The starting design is an antibody Fv, made of heavy-chain (HC) and light-chain (LC) variable domains, that sits against a mostly helical face of a HEPN domain-containing protein from Methanosarcinales.

Target sequence: MLRRVYLRMNFMIFSAGRSYYAMFYATEAVLLTKNLSFSKHSAVIAAFGKEFVKPEILPKKLREYLVSAFDMRQLGDYGAPGSVSEERAQSLIEETKEFIETIEKYLRMGGYVS

Starting design: VH: EVKLLESGPGLVQPSQTLSLTCTVSGFSPTMYLDSWVRQPPGKGLEWIAAIGQEGIKFYNSALKSRLSINRDTSKSQVFLKMNSLQTEDTAIYFCTREILAKGGHYWGPGTMVTVSS VL: DIQMTQSPPSLSASLGDKVTITCQASQDYVYGLAWYQQKPGKAPRQLIRYTSRLQLGTPSRFSGSGSGRDFSFSISNVASEDIASYYCLQDRVKWTFGAGTKLEIK

Here is the predicted structure of the unmutated complex.
């Protein structure tokens, strides 16, 4: 499971439309290292903050990226086409790359992936 | 503030084993990776080895057969051993700590190791 | 393992010039790249993380860009304190430095 989630997150890194899902799957992967999983997206995001950001294991900006991407996806589902500017879409891709890189490094430093 | 300090023998002879110690102060309970990096006089930087907080070890593939990295977390120390020293191993040896939550690397001032008869 | 090919190996600039250093990865590199400055006799100092993000205390005249295999580092308005060697670093767990670029001021 962890390896499959890990491979999927790398596949998704290059798509602005997939940025939330890439970060979400990476978050699920890191929560599995603590034997945690949740059915609701909001519970996953909350647990990430509690288990990794509050204790300063991972940078607090990663939670900010995840929440921002979650909010943007909710807006895109209900907003007008093109409601996300090109500049914001590009910054979202870069934030997603940083998120994924940091999670991958955490998993490798901890010996969870090779 | 995290500070690192390298200590080592200074002068060693070819074929001997190098033993280096990195002492880390200002430690916090965060995920980190400790590395050794060397720099021969007048040349570039070369990563040697790393050890993670969970004890997972990583080695430069070209040097791996001669290297051993270890640590003592109770003393906040990281150790590097390098066997079968050659004159090409003459370098300044740095230790570094990457802390993921801080988004940066901390470096020691380095210690010079000269391999000469 | 990923190799980083850095060029040029040395660079001579006048004060106020813009200079650019490049690094190319041996495979598609999807992660950010770090850039280091090393002044003579000192430990290296990280200027840029994640390709383009300045570390605290890095002057805004420094910049980075790139993706995939091709990365650039630039200094605009070169100053005398910029005399140093510069290294790119791919800093996944097994680090790889570029060979370095020595910047001199004419």
């Amino acid at each position: 499971m962890l390896r499959r989630v890990y491979l999927r997150m790398n596949f998704m890194i290059f798509s602005a439309g997939r940025s939330y899902y890439a970060m979400f799957y990476a978050t699920e992967a890191v929560l599995l290292t603590k034997n945690l999983s949740f059915s609701k997206h909001s519970a996953v995001i909350a647990a990430f903050g509690k288990e990794f950001v509050k204790p300063e294991i991972l940078p607090k900006k990663l939670r900010e990226y995840l929440v921002s991407a979650f909010d943007m996806r909710q807006l895109g589902d209900y907003g007008a086409p093109g409601s996300v500017s090109e500049e914001r879409a590009q910054s979202l891709i870069e934030e997603t790359k940083e998120f994924i890189e940091t999670i991958e490094k955490y998993l490798r430093m901890g010996g969870y992936v090779s | 503030e995290v500070k690192l300090l390298e200590s080592g023998p200074g002068l060693v002879q070819p074929s001997q084993t190098l033993s280096l110690t990195c002492t880390v102060s200002g430690f916090s309970p965060t995920m980190y990776l400790d590395s050794w990096v060397r720099q021969p006089p007048g040349k570039g930087l070369e990563w040697i080895a790393a050890i993670g907080q969970e004890g997972i070890k990583f080695y430069n593939s070209a040097l791996k057969s001669r290297l051993s990295i270890n640590r003592d977390t109770s003393k906040s120390q990281v150790f590097l051993k390098m066997n079968s020293l050659q004159t090409e191993d003459t370098a300044i040896y740095f230790c570094t700590r990457e802390i993921l939550a801080k988004g940066g690397h901390y470096w020691g001032p380095g210690t010079m190791v000269t391999v000469s008869s | 393992d990923i190799q980083m090919t850095q060029s040029p190996p040395s660079l001579s600039a006048s004060l106020g010039d813009k200079v650019t250093i490049t690094c190319q990865a041996s495979q598609d590199y999807v992660y950010g790249l770090a850039w280091y400055q090393q002044k003579p006799g000192k430990a290296p100092r990280q200027l840029i993380r994640y390709t383009s993000r300045l570390q605290l205390g890095t002057p805004s005249r420094f910049s980075g860009s790139g993706s995939g295999r091709d990365f650039s580092f630039s200094i605009s308005n070169v100053a005398s304190e910029d005399i140093a060697s510069y290294y790119c670093l791919q800093d996944r767990v097994k680090w790889t430095f570029g060979a370095g670029t020595k910047l001199e001021i004419k």

All structures and effects on binding here come from a model's assessment of the interface, not from measurement. Numbering is sequential along each chain and follows no antibody scheme.

HC Met31, Leu33, Leu100 and Ala101 cover a largely hydrophobic patch around target Leu58, Tyr106 and Met109. Beside it, HC Glu98 and LC Asp91 form salt bridges with target Lys105, while the LC loops meet an acidic stripe of target Glu98, Glu101 and Glu104. Each design is made from the best one so far, the parent, and compared with it.

## Design 1: LC Y50F

LC Tyr50, in CDR-L2, rests against target Glu98 and Glu101, and this edit removes its hydroxyl. The predicted consequence is preserved binding, and the parent stays. Phenylalanine covers the same glutamates, suggesting that the ring does the work in this pose.

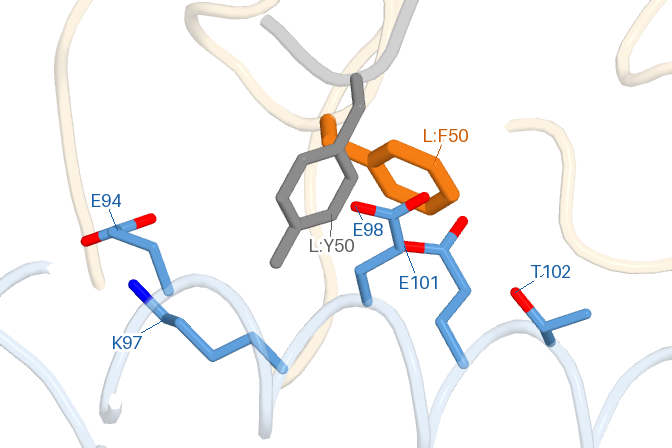
LC Y50F near target Glu98, Glu101 and Thr102, with the old side chain gray, the new one orange and target residues blue. Here and below, any dashes link polar atoms that lie close in one sampled model; the discussion ignores those that don't recur across predictions.

## Design 2: LC V93G

LC Val93, in CDR-L3, lies against target Arg108 and Met109. If it becomes glycine, binding is expected to fall sharply. Gly93 only grazes target Arg108, and LC Asp91 loses its backbone hydrogen bond to target Lys105. Valine probably both supplies packing and steadies the loop.

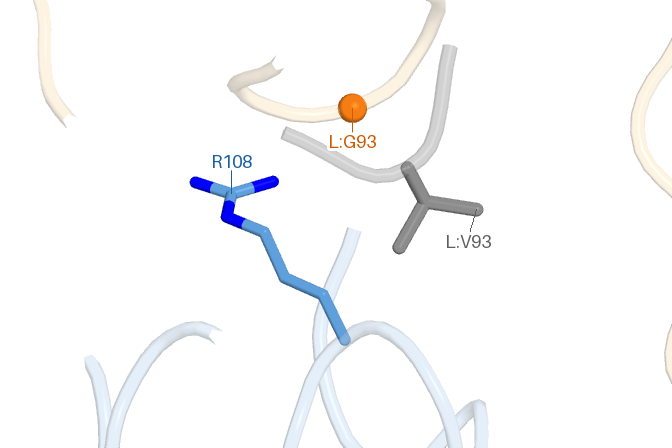
LC V93G beside target Arg108, with the parent laid onto the new pose.

## Design 3: LC V30S

A small polar residue replaces LC Val30, which touches target Phe14 from CDR-L1. According to the prediction, this variant binds about as well as the parent, which is retained. Ser30 finds no lasting partner, so the hydrophobic contact appears dispensable.

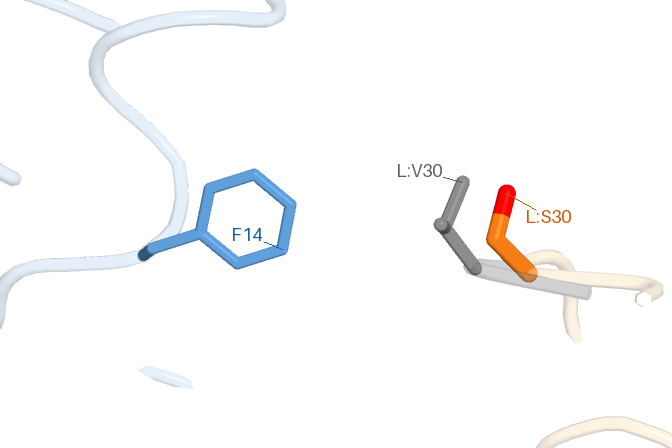
LC V30S and target Phe14.

## Design 4: LC Y31K

LC Tyr31, also in CDR-L1, hydrogen-bonds to target Asn10 and Glu104 and leans on Glu101 and Glu104. The computed verdict on lysine here is an impaired binder. Lys31 keeps only the Glu101 contact, and HC Glu98 stops packing against target Lys105. Despite the nearby acids, no salt bridge forms to offset these losses.

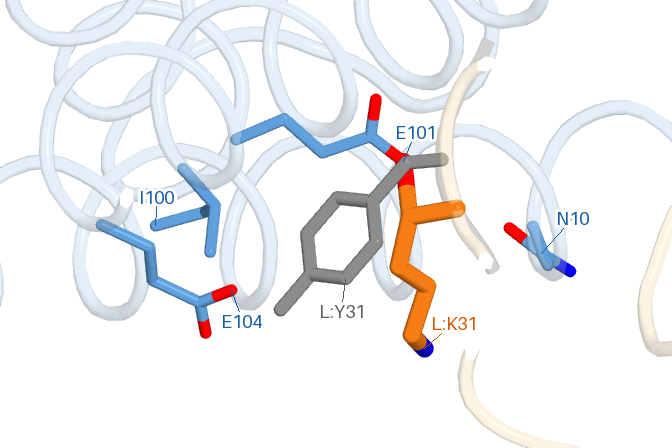
LC Y31K among target Asn10, Ile100, Glu101 and Glu104.

## Design 5: HC F58I + LC V30G

Both edits shrink a side chain: HC Phe58, in CDR-H2, brushes target Arg108, and LC Val30 meets target Phe14. The modelled consequence is weakened binding. Neither replacement holds a target contact, although LC Tyr31 gains a hydrogen bond to the backbone of target Glu101. The missing ring, a more flexible CDR-L1, or both could be responsible.

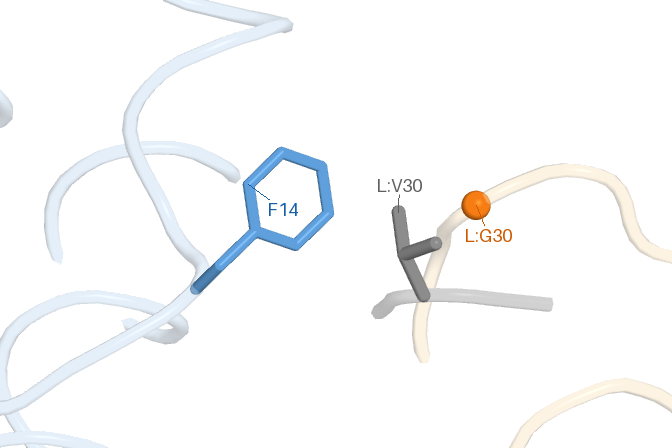
LC V30G and target Phe14.

## Design 6: HC E98Q + LC Y50R

HC Glu98, in CDR-H3, packs and pairs with target Lys105, while LC Tyr50 covers target Glu98 and Glu101. If both edits are applied, predicted binding drops steeply. The model cannot place this binder reliably, so its contacts are unknown. Neutralizing a partner of Lys105 is a plausible cause, but this pair cannot separate that from losing the tyrosine.

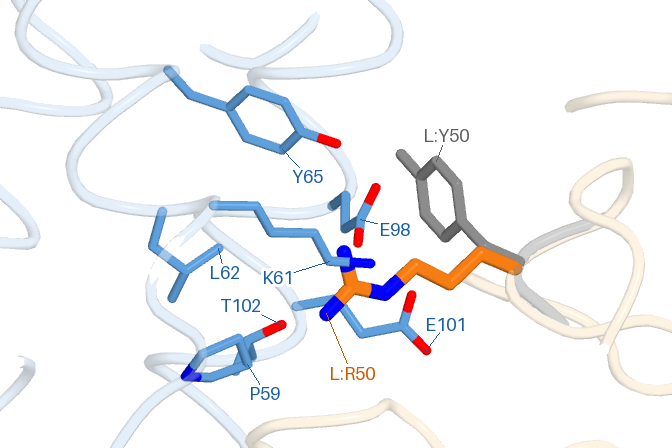
LC Y50R laid onto the parent's pose, near target Lys61, Glu98, Glu101 and Thr102.

## Design 7: HC F58K + LC V30A

Lysine replaces HC Phe58 at the edge of target Arg108, and alanine replaces LC Val30 next to target Phe14. The prediction has this variant binding worse than the parent. Neither new residue engages the target. LC Asp91 also loses its backbone bond to target Lys105, and LC Val93 comes off target Arg108, so some of the cost may arise indirectly in CDR-L3.

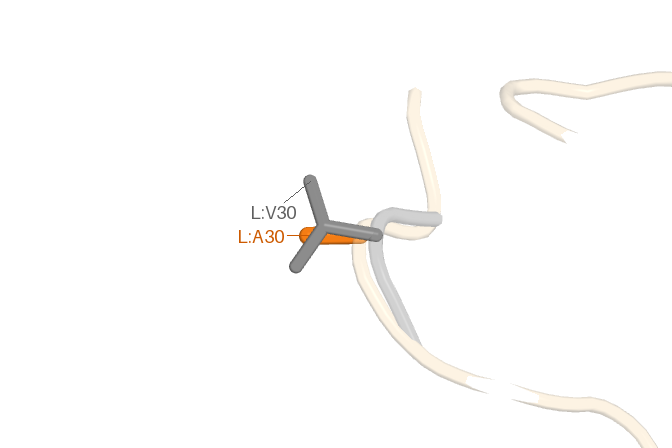
LC V30A with the parent laid onto the new pose and no target residue close enough to draw.

## Design 8: HC F58I + LC Y29S

HC Phe58 skims target Arg108, whereas LC Tyr29, in CDR-L1, has no regular target partner. The predicted verdict on replacing both is a severely impaired binder. Neither new side chain settles on the target. The backbone hydrogen bonds from LC Gly32 to target Glu101 and from LC Asp91 to target Lys105 vanish, and LC Arg49 ends up near the like-charged Lys105. One or both rings may help position the loops.

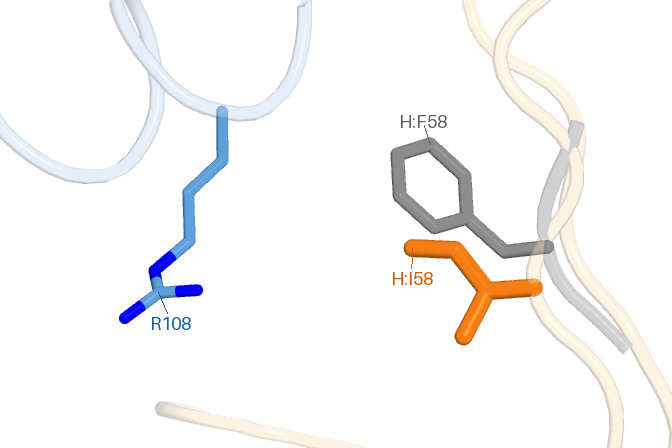
HC F58I and target Arg108.

## Design 9: LC Y31I

A branched hydrophobic residue replaces LC Tyr31, the partner of target Asn10, Glu101 and Glu104. The expected consequence is weaker binding. Ile31 touches target Ile13 and Glu101, and HC Ala101 loses contact with target Glu56. Isoleucine's side chain cannot hydrogen-bond, and in this parent its packing seems a poor substitute.

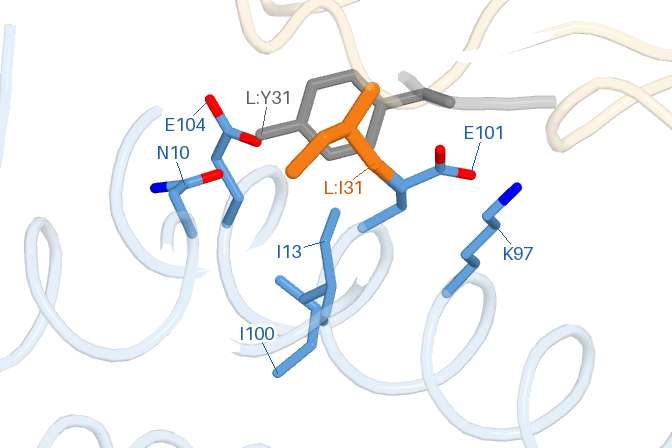
LC Y31I among target Asn10, Ile13, Glu101 and Glu104.

## Design 10: LC R53Y

LC Arg53, in CDR-L2, forms a salt bridge with target Glu98. If it becomes tyrosine, binding is predicted to go up, and this design becomes the parent.

Tyr53 both hydrogen-bonds to that glutamate and lies against it. LC Tyr50 gains a hydrogen bond to target Glu101, and LC Tyr31 shifts its packing from target Glu104 to Lys105, while HC Leu33 and HC Glu98 lose some packing. Tyrosine may suit an exposed glutamate because its hydroxyl can meet the carboxylate while its ring covers the carbon stem.

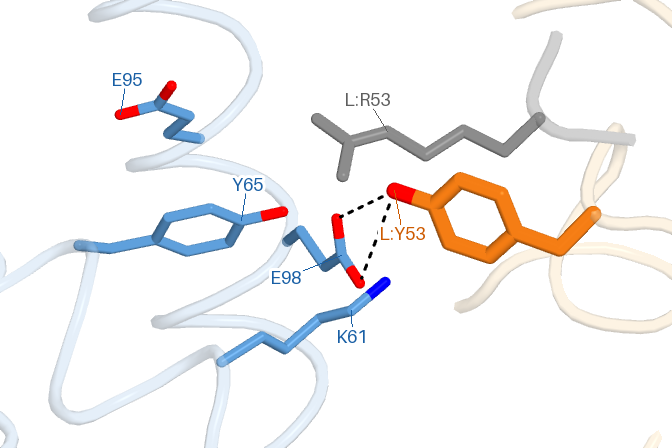
LC R53Y near target Lys61, Tyr65, Glu95 and Glu98.

## Design 11: HC L33Q + HC E98D

In the new parent, HC Leu33 of CDR-H1 just reaches target Met109, and HC Glu98 pairs with target Lys105. According to the model, the double variant binds far worse. No dependable pose emerges. Aspartate may be too short for the salt bridge, or glutamine too polar beside the methionine.

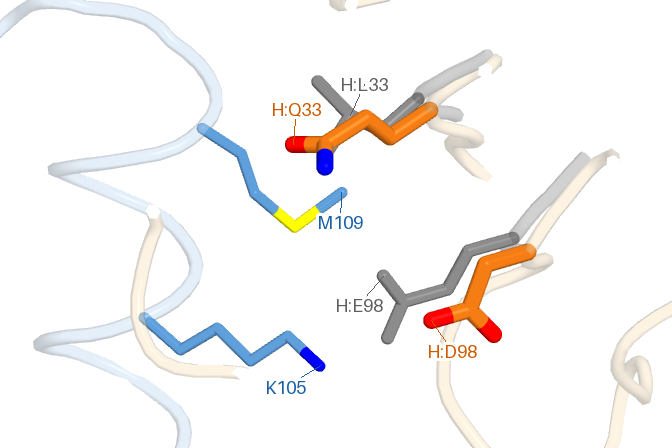
HC L33Q + HC E98D laid onto the parent's pose, with target Lys105 and Met109.

## Design 12: HC F58W

This edit enlarges the ring of HC Phe58, which now lightly touches target Arg108 and Met109. The computed verdict is a greatly impaired binder. Trp58 merely brushes Arg108. HC Leu33 and HC Glu98 regain packing, but HC Leu100 leaves target Thr102, LC Tyr31 leaves target Lys105, and LC Tyr50 loses its hydrogen bond to target Glu101. The extra bulk may alter how both chains sit.

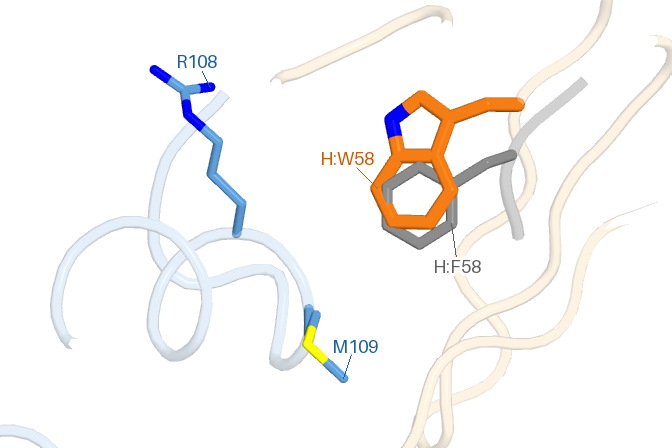
HC F58W beside target Arg108 and Met109.

## Design 13: HC E98Q

HC Glu98, salt-bridged to target Lys105, loses its charge but keeps its length. The predicted consequence is much weaker binding. Gln98 still hydrogen-bonds to the lysine, yet the pose shifts and LC Arg92 comes away from target Arg108. With the edit isolated, the likely lesson is that a neutral hydrogen bond cannot replace this charge pair.

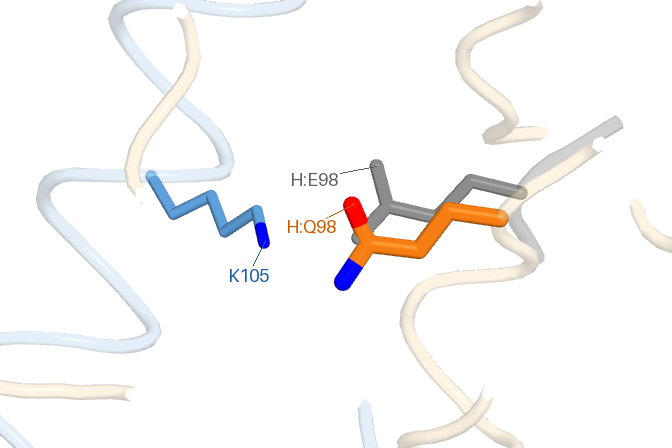
HC E98Q and target Lys105.

## Design 14: HC P29L

HC Pro29, in CDR-H1, makes no consistent contact with the target. If leucine takes its place, binding is expected to go down. Leu29 has no partner either, so the contacts do not explain the result.

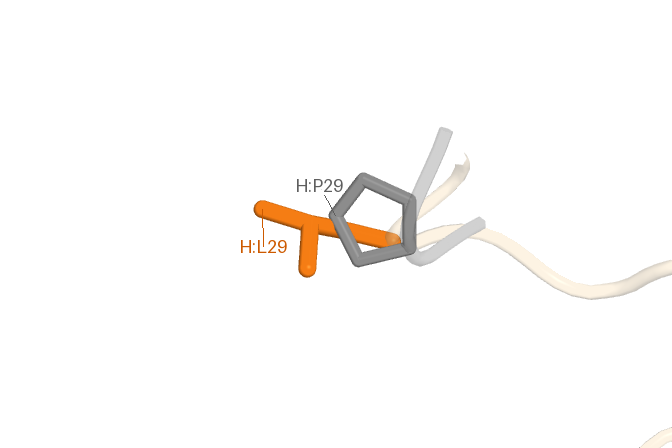
HC P29L, with no target residue near enough to show.

## Design 15: HC F58W + LC Y53R

Tryptophan replaces HC Phe58, near target Arg108 and Met109, while LC Tyr53, bonded to target Glu98, reverts to arginine. By the prediction, this variant binds worse than the parent. Trp58 rests on target Met109, and Arg53 restores its salt bridge and hydrogen-bonds to target Tyr65. However, the losses at HC Leu100, LC Tyr31 and LC Tyr50 seen with F58W alone recur, and may outweigh these gains.

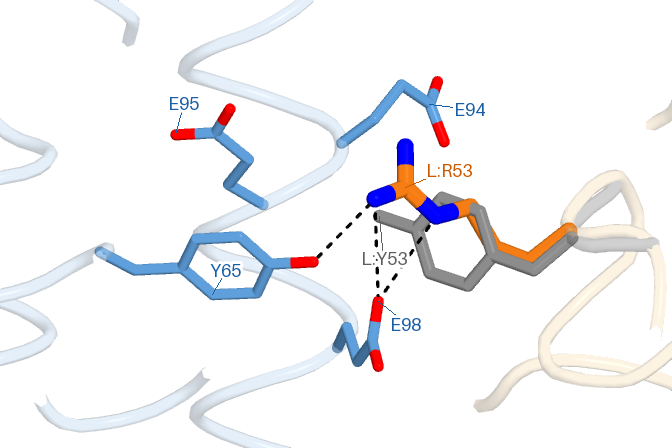
LC Y53R near target Tyr65, Glu94, Glu95 and Glu98, with the parent laid onto the new pose.

## Design 16: HC Y32N + HC G103Y

HC Tyr32, in CDR-H1, grazes target Met109, and HC Gly103, in CDR-H3, has no stable contact. The modelled verdict on the pair is an improved binder, and both edits join LC R53Y in the new parent.

Tyr103 lies against target Pro59 and Glu98 and hydrogen-bonds to the latter, while Asn32 lightly touches target Ile57, Tyr106 and Met109. HC Thr30 now meets target Ile57, and HC Leu33 and HC Glu98 close onto target Met109. In exchange, LC Tyr50 and Tyr53 give up their hydrogen bonds to target Glu101 and Glu98, and LC Tyr31 leaves target Lys105. The new ring may fill empty space while the smaller asparagine lets CDR-H1 approach, but neither edit is tested alone.

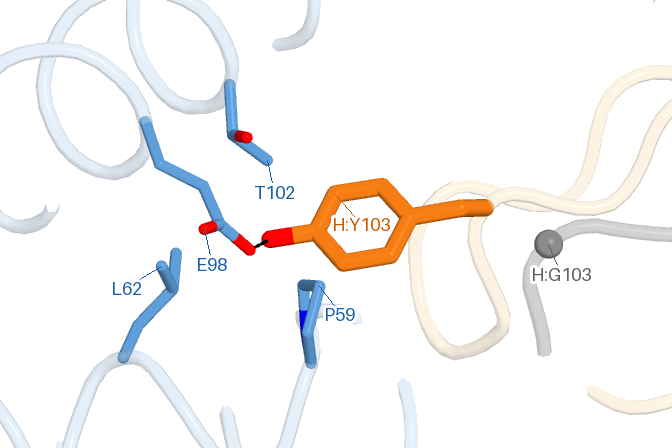
HC G103Y among target Pro59, Leu62, Glu98 and Thr102.

## Design 17: LC R49K + LC D91Y

LC Arg49, a framework residue near target Lys61, now forms a salt bridge with target Glu98, and LC Asp91 pairs with target Lys105. The computed consequence of editing both is greatly weakened binding. Lys49 hardly reaches the glutamate, while Tyr91 leans on Lys105 and hydrogen-bonds to target Glu101. LC Arg92 also loses its bridge to Glu101. The lost charge pairs probably outweigh a new one between HC Lys102 and target Glu56, though each edit's share is unknown.

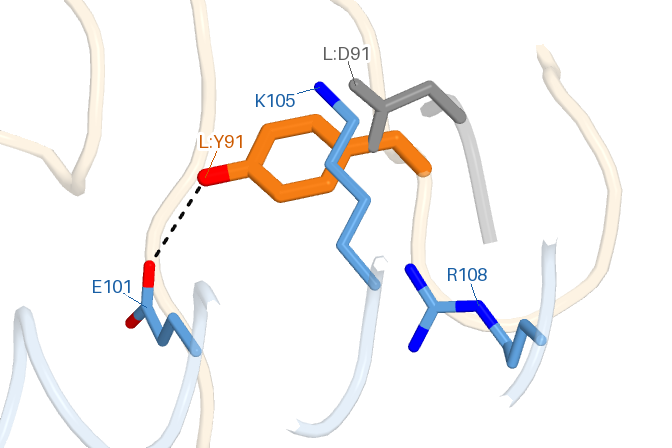
LC D91Y among target Glu101, Lys105 and Arg108.

## Design 18: LC Y31S

In this parent, LC Tyr31 hydrogen-bonds to target Tyr6 and Arg108 and lies against Glu104 and Arg108. If it becomes serine, predicted binding stays roughly flat, and the edit is not carried forward. Ser31 only skims target Glu101, and LC Arg92 loses its bridges to target Glu101 and Glu104, so the contacts leave the tolerance unexplained. Serine may fit better than lysine or isoleucine, or this parent may depend less on the position.

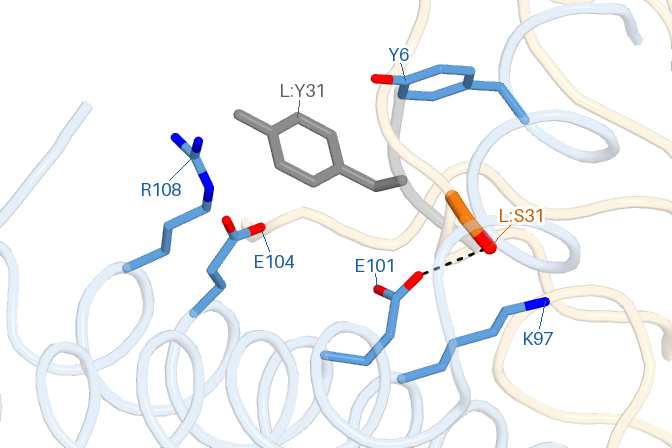
LC Y31S near target Tyr6, Glu101, Glu104 and Arg108.

## What the target wants

The best design is Design 16, carrying HC Y32N + HC G103Y + LC R53Y. It is predicted to bind far better than the start, with a confidently modelled interface.

Final design: VH: EVKLLESGPGLVQPSQTLSLTCTVSGFSPTMNLDSWVRQPPGKGLEWIAAIGQEGIKFYNSALKSRLSINRDTSKSQVFLKMNSLQTEDTAIYFCTREILAKYGHYWGPGTMVTVSS VL: DIQMTQSPPSLSASLGDKVTITCQASQDYVYGLAWYQQKPGKAPRQLIRYTSYLQLGTPSRFSGSGSGRDFSFSISNVASEDIASYYCLQDRVKWTFGAGTKLEIK

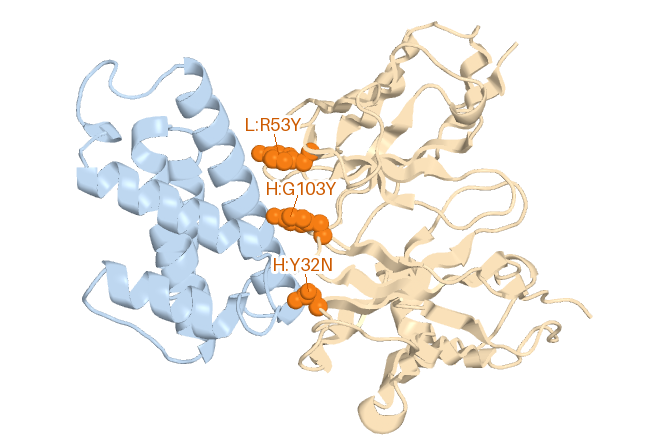
The final complex, with the target pale blue, the binder pale orange and side chains that differ from the start as orange spheres.

The predictions favor acidic partners for target Lys105: glutamate at HC 98 and, on less direct evidence, aspartate at LC 91. Next to them, the best model keeps hydrophobic HC Leu33, Leu100 and Ala101 over the patch of target Leu58, Tyr106 and Met109.

Around target Glu98, the predictions favor aromatic packing: tyrosine at LC 53, tyrosine at HC 103 together with asparagine at HC 32, and a ring at LC 50. LC Arg49 and Arg92 add positive charge along the acidic stripe. Serine is tolerated at LC 30 in the starting design and at LC 31 in the final one.

The predictions argue against neutralizing HC Glu98, cutting LC Val93 to glycine, or placing lysine or isoleucine at LC 31. They also favor keeping HC Pro29 and HC Phe58, since every design that changes either fares worse, however little these residues touch the target.